# Designing a nanobody against an AsnC/Lrp ligand binding domain

The target is a transcription regulator AsnC/Lrp ligand binding domain-containing protein from unclassified Candidatus Bathyarchaeota.

Target sequence: MAYVLISAEKGREKELLEELRSNADVKEINEVDGIYDIIVRVEADTAKRLNDTVALGIGRCANIKSTSTLTVNEKV

Starting nanobody, numbered sequentially along the chain: QVQLQESGGGLVAAGGSLRLSCAASGNVDSIAFIGWYRQAPGKERELVASINTYGGADYADSVKGRFTISRDNAKNTVYLAMASLKPEDTAVYYCAARVWDVSGRTYRLSDQYDYWGQGTQVTVSS

Predicted starting complex, target first:
Amino acid sequence: MAYVLISAEKGREKELLEELRSNADVKEINEVDGIYDIIVRVEADTAKRLNDTVALGIGRCANIKSTSTLTVNEKV
Amino acid sequence: QVQLQESGGGLVAAGGSLRLSCAASGNVDSIAFIGWYRQAPGKERELVASINTYGGADYADSVKGRFTISRDNAKNTVYLAMASLKPEDTAVYYCAARVWDVSGRTYRLSDQYDYWGQGTQVTVSS
């Protein structure tokens, strides 16, 4: 799984939230205060699908100013 | 609270077409996905198609190219257009919803489809 820290385009936070809610691999969304506006938790079966979700699913959102991704590595 | 009502089922000859409707009411803003499931006698329910709030659709391999899921946001209604129907498509078709659970500024997607309609019978005769 991964956490994606997202800064929204100014004034576009609601539109971004709706875009994120449409993604099945986004399992949790937190609206936060600070340098970031939103933190999302994403889950996927494989590392490739996880990377695709972050790059293609989240990266395609029109209302993003910047992102930072934290991948959680867990021993199996 | 989300309520779902299916309609449009019936008897149709093989090769024919039907369009199912799923009307959503209640807390429709919480809906993340609407899915169509089907259950034939003696079989497990299977997901046939799903659609998100932006119109992104996904299909089971068994129906790709024959079934189309769509939505009308103004009516809070999701449709399943079924074409080239086969006897194997005979089942009760259920509309179901996955929702966001919202607590303050936190949104959690439900793990499963929590809200279900009553079902509508589709029978495809040979």
């Amino acid at each position: 799984m991964a956490y994606v820290l997202i800064s929204a385009e100014k004034g576009r936070e609601k539109e971004l939230l709706e875009e994120l809610r449409s993604n099945a691999d986004v399992k949790e969304i937190n609206e936060v205060d600070g340098i970031y506006d939103i933190i999302v938790r994403v889950e996927a079966d494989t590392a490739k699908r996880l990377n695709d979700t972050v790059a293609l699913g989240i990266g395609r959102c029109a209302n993003i100013k910047s992102t930072s991704t934290l991948t959680v590595n867990e021993k199996v | 609270q989300v309520q779902l009502q299916e309609s449009g089922g019936g008897l149709v000859a093989a090769g024919g077409s039907l369009r199912l409707s799923c009307a959503a009411s209640g807390n429709v803003d919480s809906i993340a996905f609407i899915g169509w499931y089907r259950q034939a006698p003696g079989k497990e329910r299977e997901l046939v198609a799903s659609i998100n709030t932006y119109g992104g659709a996904d299909y089971a391999d068994s129906v790709k190219g024959r079934f189309t899921i769509s939505r009308d946001n103004a009516k809070n209604t999701v449709y399943l257009a079924m074409a080239s129907l086969k006897p194997e498509d005979t089942a009760v078709y259920y509309c179901a919803a996955r929702v966001w659970d919202v607590s303050g500024r936190t949104y959690r997607l439900s793990d499963q489809y929590d809200y279900w309609g009553q079902g509508t019978q589709v029978t495809v005769s040979s």

Nothing here is measured: all structures and effects on binding are computed predictions.

## CDR3 and the target's strand

Problem: In the first round, what does D111N do in the nanobody's CDR3?

Solution: Predicted affinity is about the same, so the starting sequence remains the working design. Neither Asp111 nor Asn111 keeps steady contact with the target, which may be why the charge matters little. The nanobody's Trp100 picks up contact with the target's Lys27, to no evident benefit.

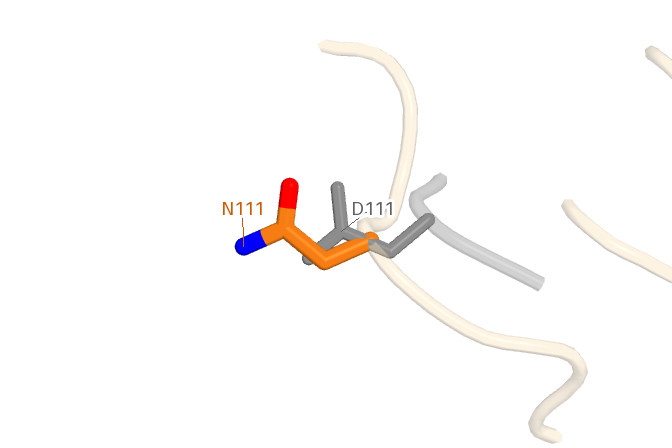
D111N, with the old side chain gray and the new one orange; target residues, blue in the close-ups, are too distant to be drawn here. The close-ups each come from a single predicted structure, whose polar contacts are dashed; the description keeps to bonds found in a majority of the models.

Problem: How does L109R, in the same loop, fare?

Solution: It is predicted to weaken binding and is dropped. Leu109 rests against the target's Ala24 and Lys27 and forms a backbone hydrogen bond with Lys27. The arginine variant cannot be placed reliably, but a longer, positive side chain plausibly fits poorly beside a lysine.

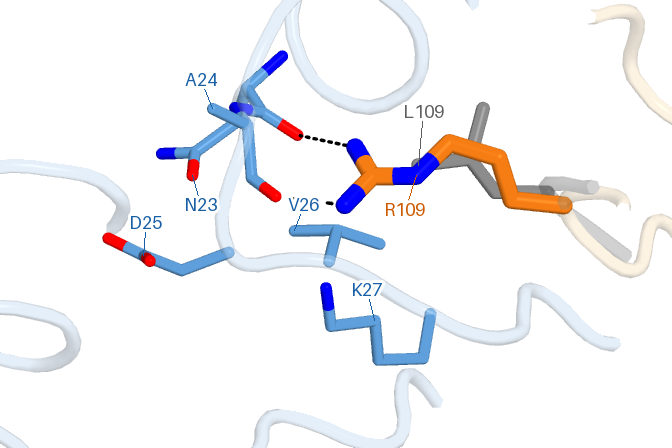
L109R with target residues Asn23 through Lys27.

Problem: What happens with R105L, earlier in CDR3?

Solution: This change comes out behind in the prediction and is not kept. Arg105 forms a salt bridge with the target's Asp33, lies against Glu31 and Val32, and reaches the Glu31 backbone with its side chain. Leucine retains only the backbone-to-backbone hydrogen bond and packing with Glu31. This acidic patch seems to prefer a positive hydrogen bond donor.

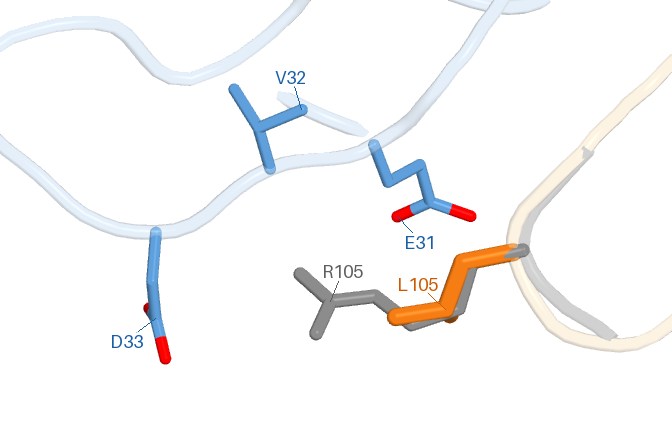
R105L with the target's Glu31, Val32 and Asp33.

## Around the target's Arg21 and Glu28

Problem: Does V102I, which adds a carbon to a CDR3 side chain, make a difference?

Solution: Predicted affinity is higher, and V102I joins the working design. Val102 has no steady target contact, whereas Ile102 just reaches Arg21 on the target's helix. A little extra nonpolar surface may help, though so faint a contact is only a partial explanation.

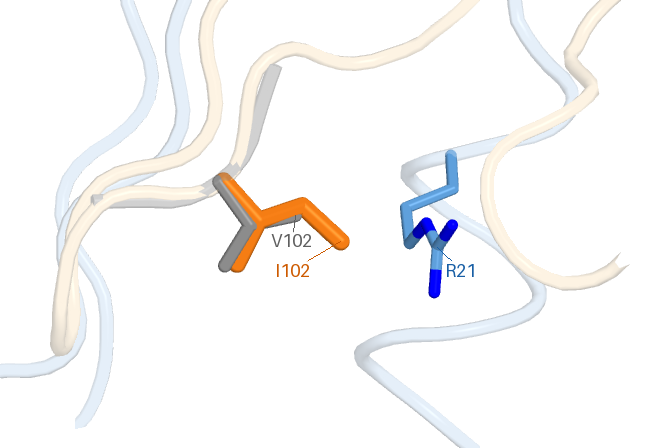
V102I with the target's Arg21.

Problem: What follows from R108S in CDR3?

Solution: The change is expected to reduce affinity, so Arg108 stays. Arginine lies along the target's Glu28 and forms a salt bridge with it, while serine only grazes Lys27 and Glu28. Length and charge disappear together, so this round cannot separate their contributions.

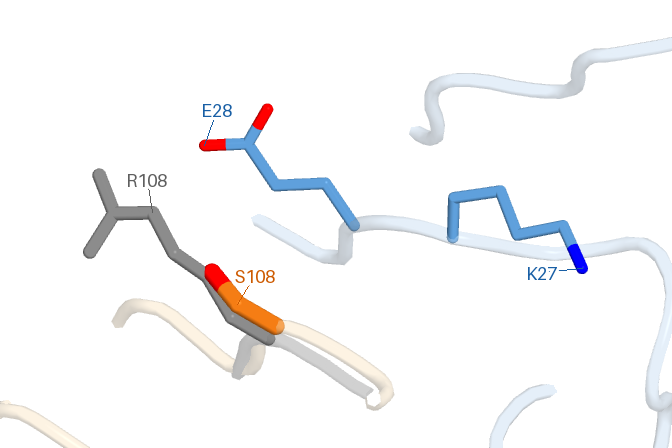
R108S with the target's Lys27 and Glu28.

Problem: Over in CDR1, what is the effect of S30T?

Solution: The prediction is essentially level, and Ser30 is retained. Serine and threonine both just brush the target's Arg21, so the added methyl group appears to find nothing useful.

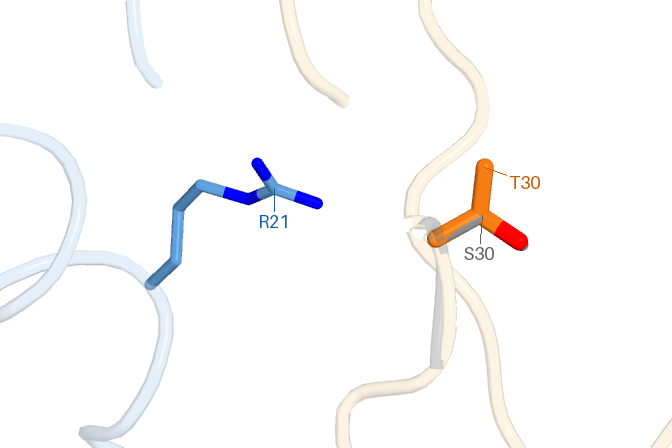
S30T with the target's Arg21.

## The middle of CDR3

Problem: How does T106S compare with the working design?

Solution: Predicted binding hardly moves, and the change is not adopted. Thr106 touches the target's Glu28 and hydrogen bonds to Asn30; serine keeps only the hydrogen bond. Nearby, the nanobody's Arg105 and Tyr107 lose some contact around the target's Glu31 and Val32, while Trp100 gains contact with Lys27. The methyl group looks dispensable.

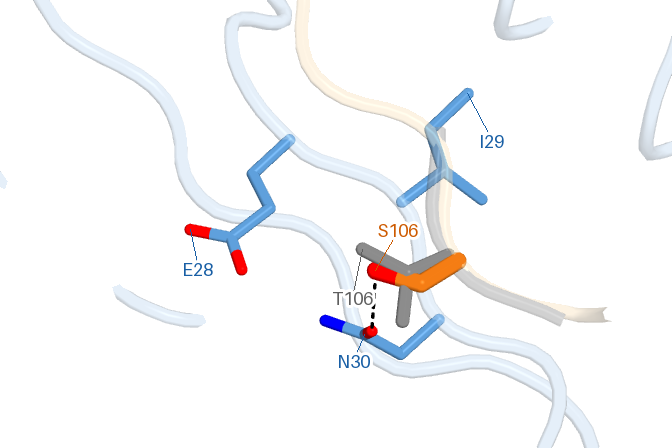
T106S with the target's Glu28, Ile29 and Asn30.

Problem: And T106A, at the same position?

Solution: Predicted affinity is far lower, so Thr106 remains. The variant has no dependable modelled arrangement, but alanine lacks the hydroxyl that threonine and serine both offer the target's Asn30. Together, these rounds suggest that this hydrogen bond is what the position needs.

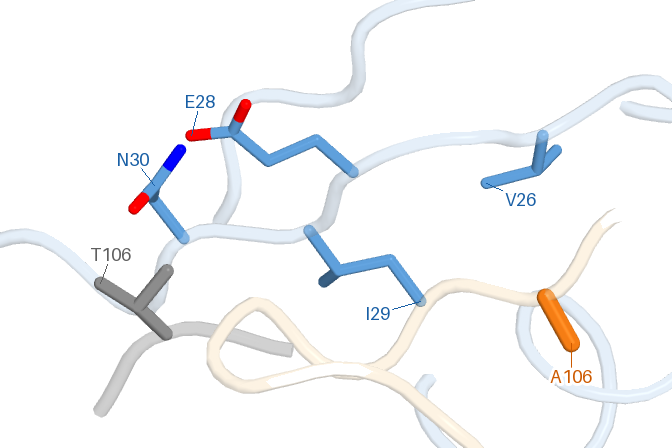
T106A laid onto the earlier design's pose, with the target's Val26, Glu28, Ile29 and Asn30.

Problem: What does Y107Q do, one residue along?

Solution: It is predicted to impair binding severely and is discarded. Tyr107 spans the target's helix and strand, contacting Leu17, Arg21, Ile29 and Glu31. It also hydrogen bonds to Glu31 and pairs its backbone with Ile29. Glutamine's placement is uncertain; it can form hydrogen bonds, but probably cannot replace the ring's broad surface.

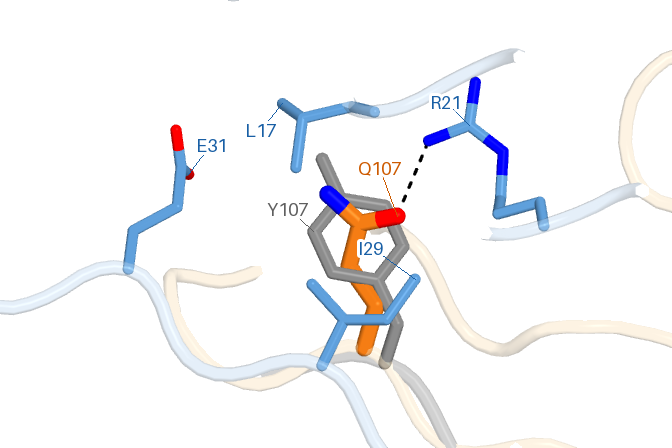
Y107Q with the target's Leu17, Arg21, Ile29 and Glu31.

Problem: How does Y107D turn out?

Solution: It falls far behind in the prediction, and Tyr107 stays. Again, no trustworthy pose emerges. Aspartate would bring a negative charge near the target's Glu31, but since neutral glutamine also fares badly, losing the ring against Leu17 and Ile29 is the likelier shared cause.

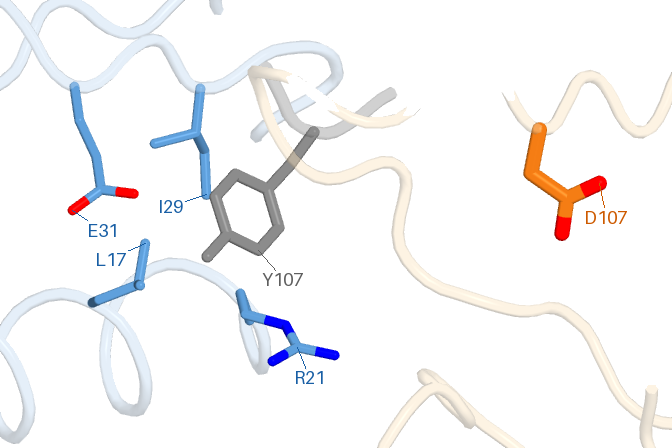
Y107D laid onto the earlier design's pose, with the target's Leu17, Arg21, Ile29 and Glu31.

## Along the target's helix

Problem: What comes of I102E in CDR3?

Solution: Predicted affinity is lower, so Ile102 is kept. Glutamate might seem a natural partner for the target's Arg21, yet it makes no steady contact and gives up isoleucine's light touch. Elsewhere, the nanobody's Leu109 loses contact with the target's Ala24, while Trp100 gains Lys27. The three residues compared here suggest a preference for nonpolar reach over charge.

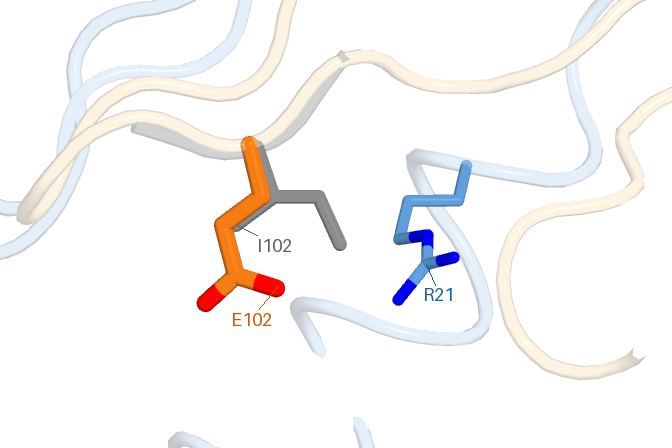
I102E with the target's Arg21.

Problem: In CDR2, what is the result of Y54L?

Solution: The change is predicted to strengthen binding greatly, and it enters the working design alongside V102I. Just before the change, Tyr54 lies against Glu19 and Ser22 on the target's helix, and Leu54 meets the same residues. The contacts therefore do not explain the gain, although a compact aliphatic side chain may sit more comfortably there.

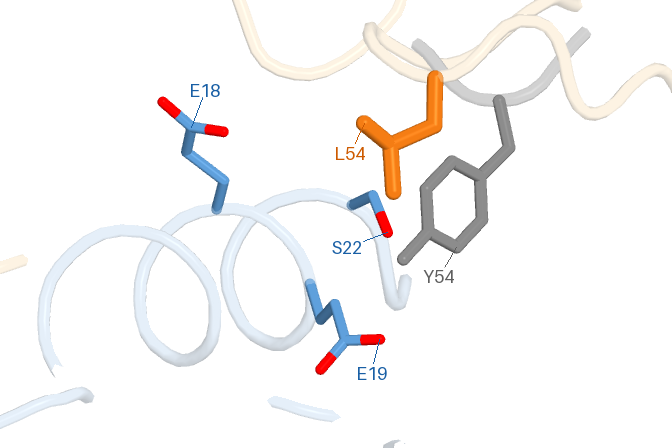
Y54L with the target's Glu18, Glu19 and Ser22.

## The flanks of the interface

Problem: What does R108K do in CDR3?

Solution: Predicted affinity is little changed, and Arg108 remains. Lysine still lies along the target's Glu28, but without the modelled salt bridge. Given the result with serine, a long, positive side chain seems to matter more than that particular bond.

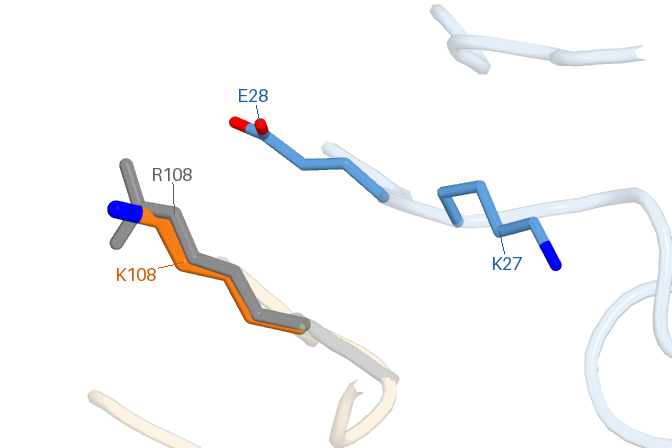
R108K with the target's Lys27 and Glu28.

Problem: How does S30E fare in CDR1?

Solution: It comes out roughly even in the prediction and is not carried forward. Like serine and threonine, glutamate only skims the target's Arg21, and no salt bridge forms. The position appears too peripheral for these differences to count.

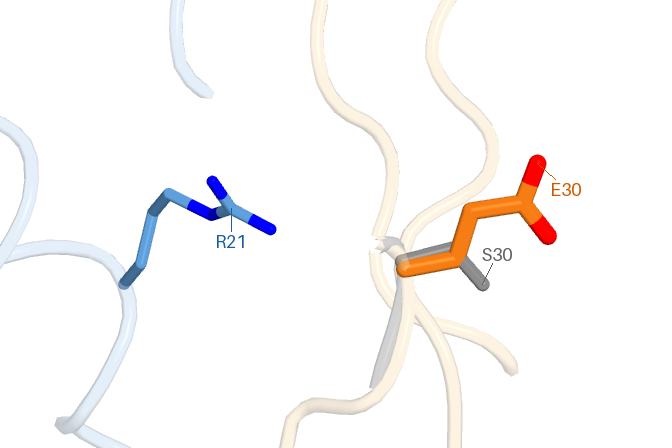
S30E with the target's Arg21.

Problem: Back in CDR3, what about R105W?

Solution: This change is expected to reduce affinity and is set aside. Like leucine, tryptophan preserves backbone pairing and packing with the target's Glu31. It loses arginine's Asp33 salt bridge, Val32 contact and side-chain hydrogen bonds to the Glu31 and Val32 backbone. Bulk apparently cannot replace those polar interactions.

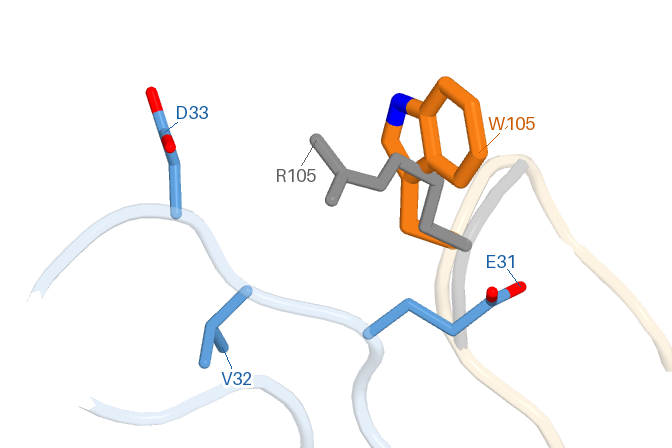
R105W with the target's Glu31, Val32 and Asp33.

Problem: What is the effect of L109F in CDR3?

Solution: It is predicted to weaken binding sharply, so Leu109 stays. Phenylalanine keeps leucine's contacts with the target's Ala24 and Lys27, including the backbone hydrogen bond, while the nanobody's Thr106 loses touch with Glu28. That hardly explains so large a drop, since T106S loses the same contact harmlessly. With arginine also behind, the site may have little room for anything larger than leucine.

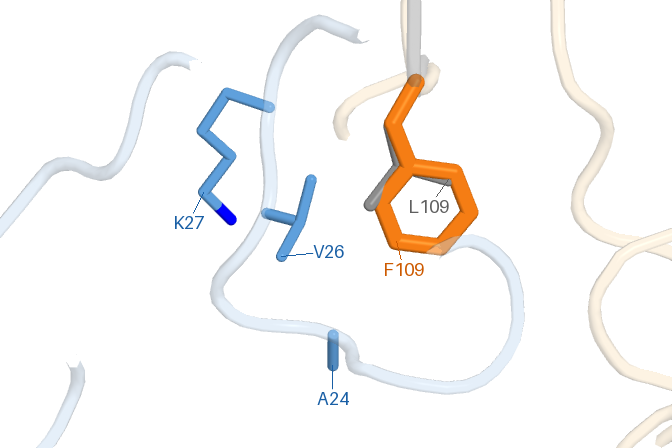
L109F with the target's Ala24, Val26 and Lys27.

## What this target wants

The best design overall carries Y54L+V102I. Its predicted affinity is far higher than the starting nanobody's, and its modelled interface is moderately confident.

Final sequence: QVQLQESGGGLVAAGGSLRLSCAASGNVDSIAFIGWYRQAPGKERELVASINTLGGADYADSVKGRFTISRDNAKNTVYLAMASLKPEDTAVYYCAARVWDISGRTYRLSDQYDYWGQGTQVTVSS

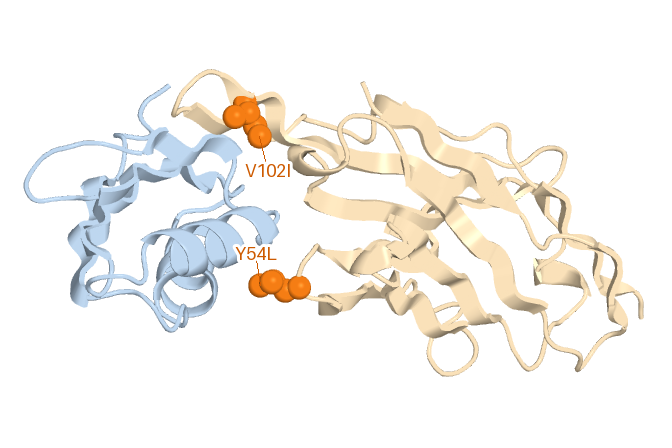
The final complex, with the target pale blue, the nanobody pale orange and the side chains of Leu54 and Ile102 as orange spheres.

The predictions favor a CDR3 that runs along the target's strand, with the backbones of Arg105, Tyr107 and Leu109 bonded to the target's Glu31, Ile29 and Lys27. Within that stretch, they favor arginine at 105 for the target's Asp33, a small hydroxyl-bearing residue at 106 for Asn30, and tyrosine at 107 to bridge helix and strand. Position 108 suits arginine or lysine beside Glu28, and 109 suits leucine.

Along the target's helix, the predictions favor aliphatic side chains: leucine at nanobody position 54 and isoleucine at 102. The nanobody's Asp29, Phe33, Asn52 and Trp100 also make contacts around the target's Arg21 to Ala24, but are untested. Positions 30 and 111 tolerate the changes tried.

The predictions argue against hydrophobic replacements at 105, losing the hydroxyl at 106, trading the ring at 107 for a smaller polar group, shortening 108 to serine, or enlarging 109. Adding an acid near the target's Arg21 brings no predicted gain at 30 and a loss at 102.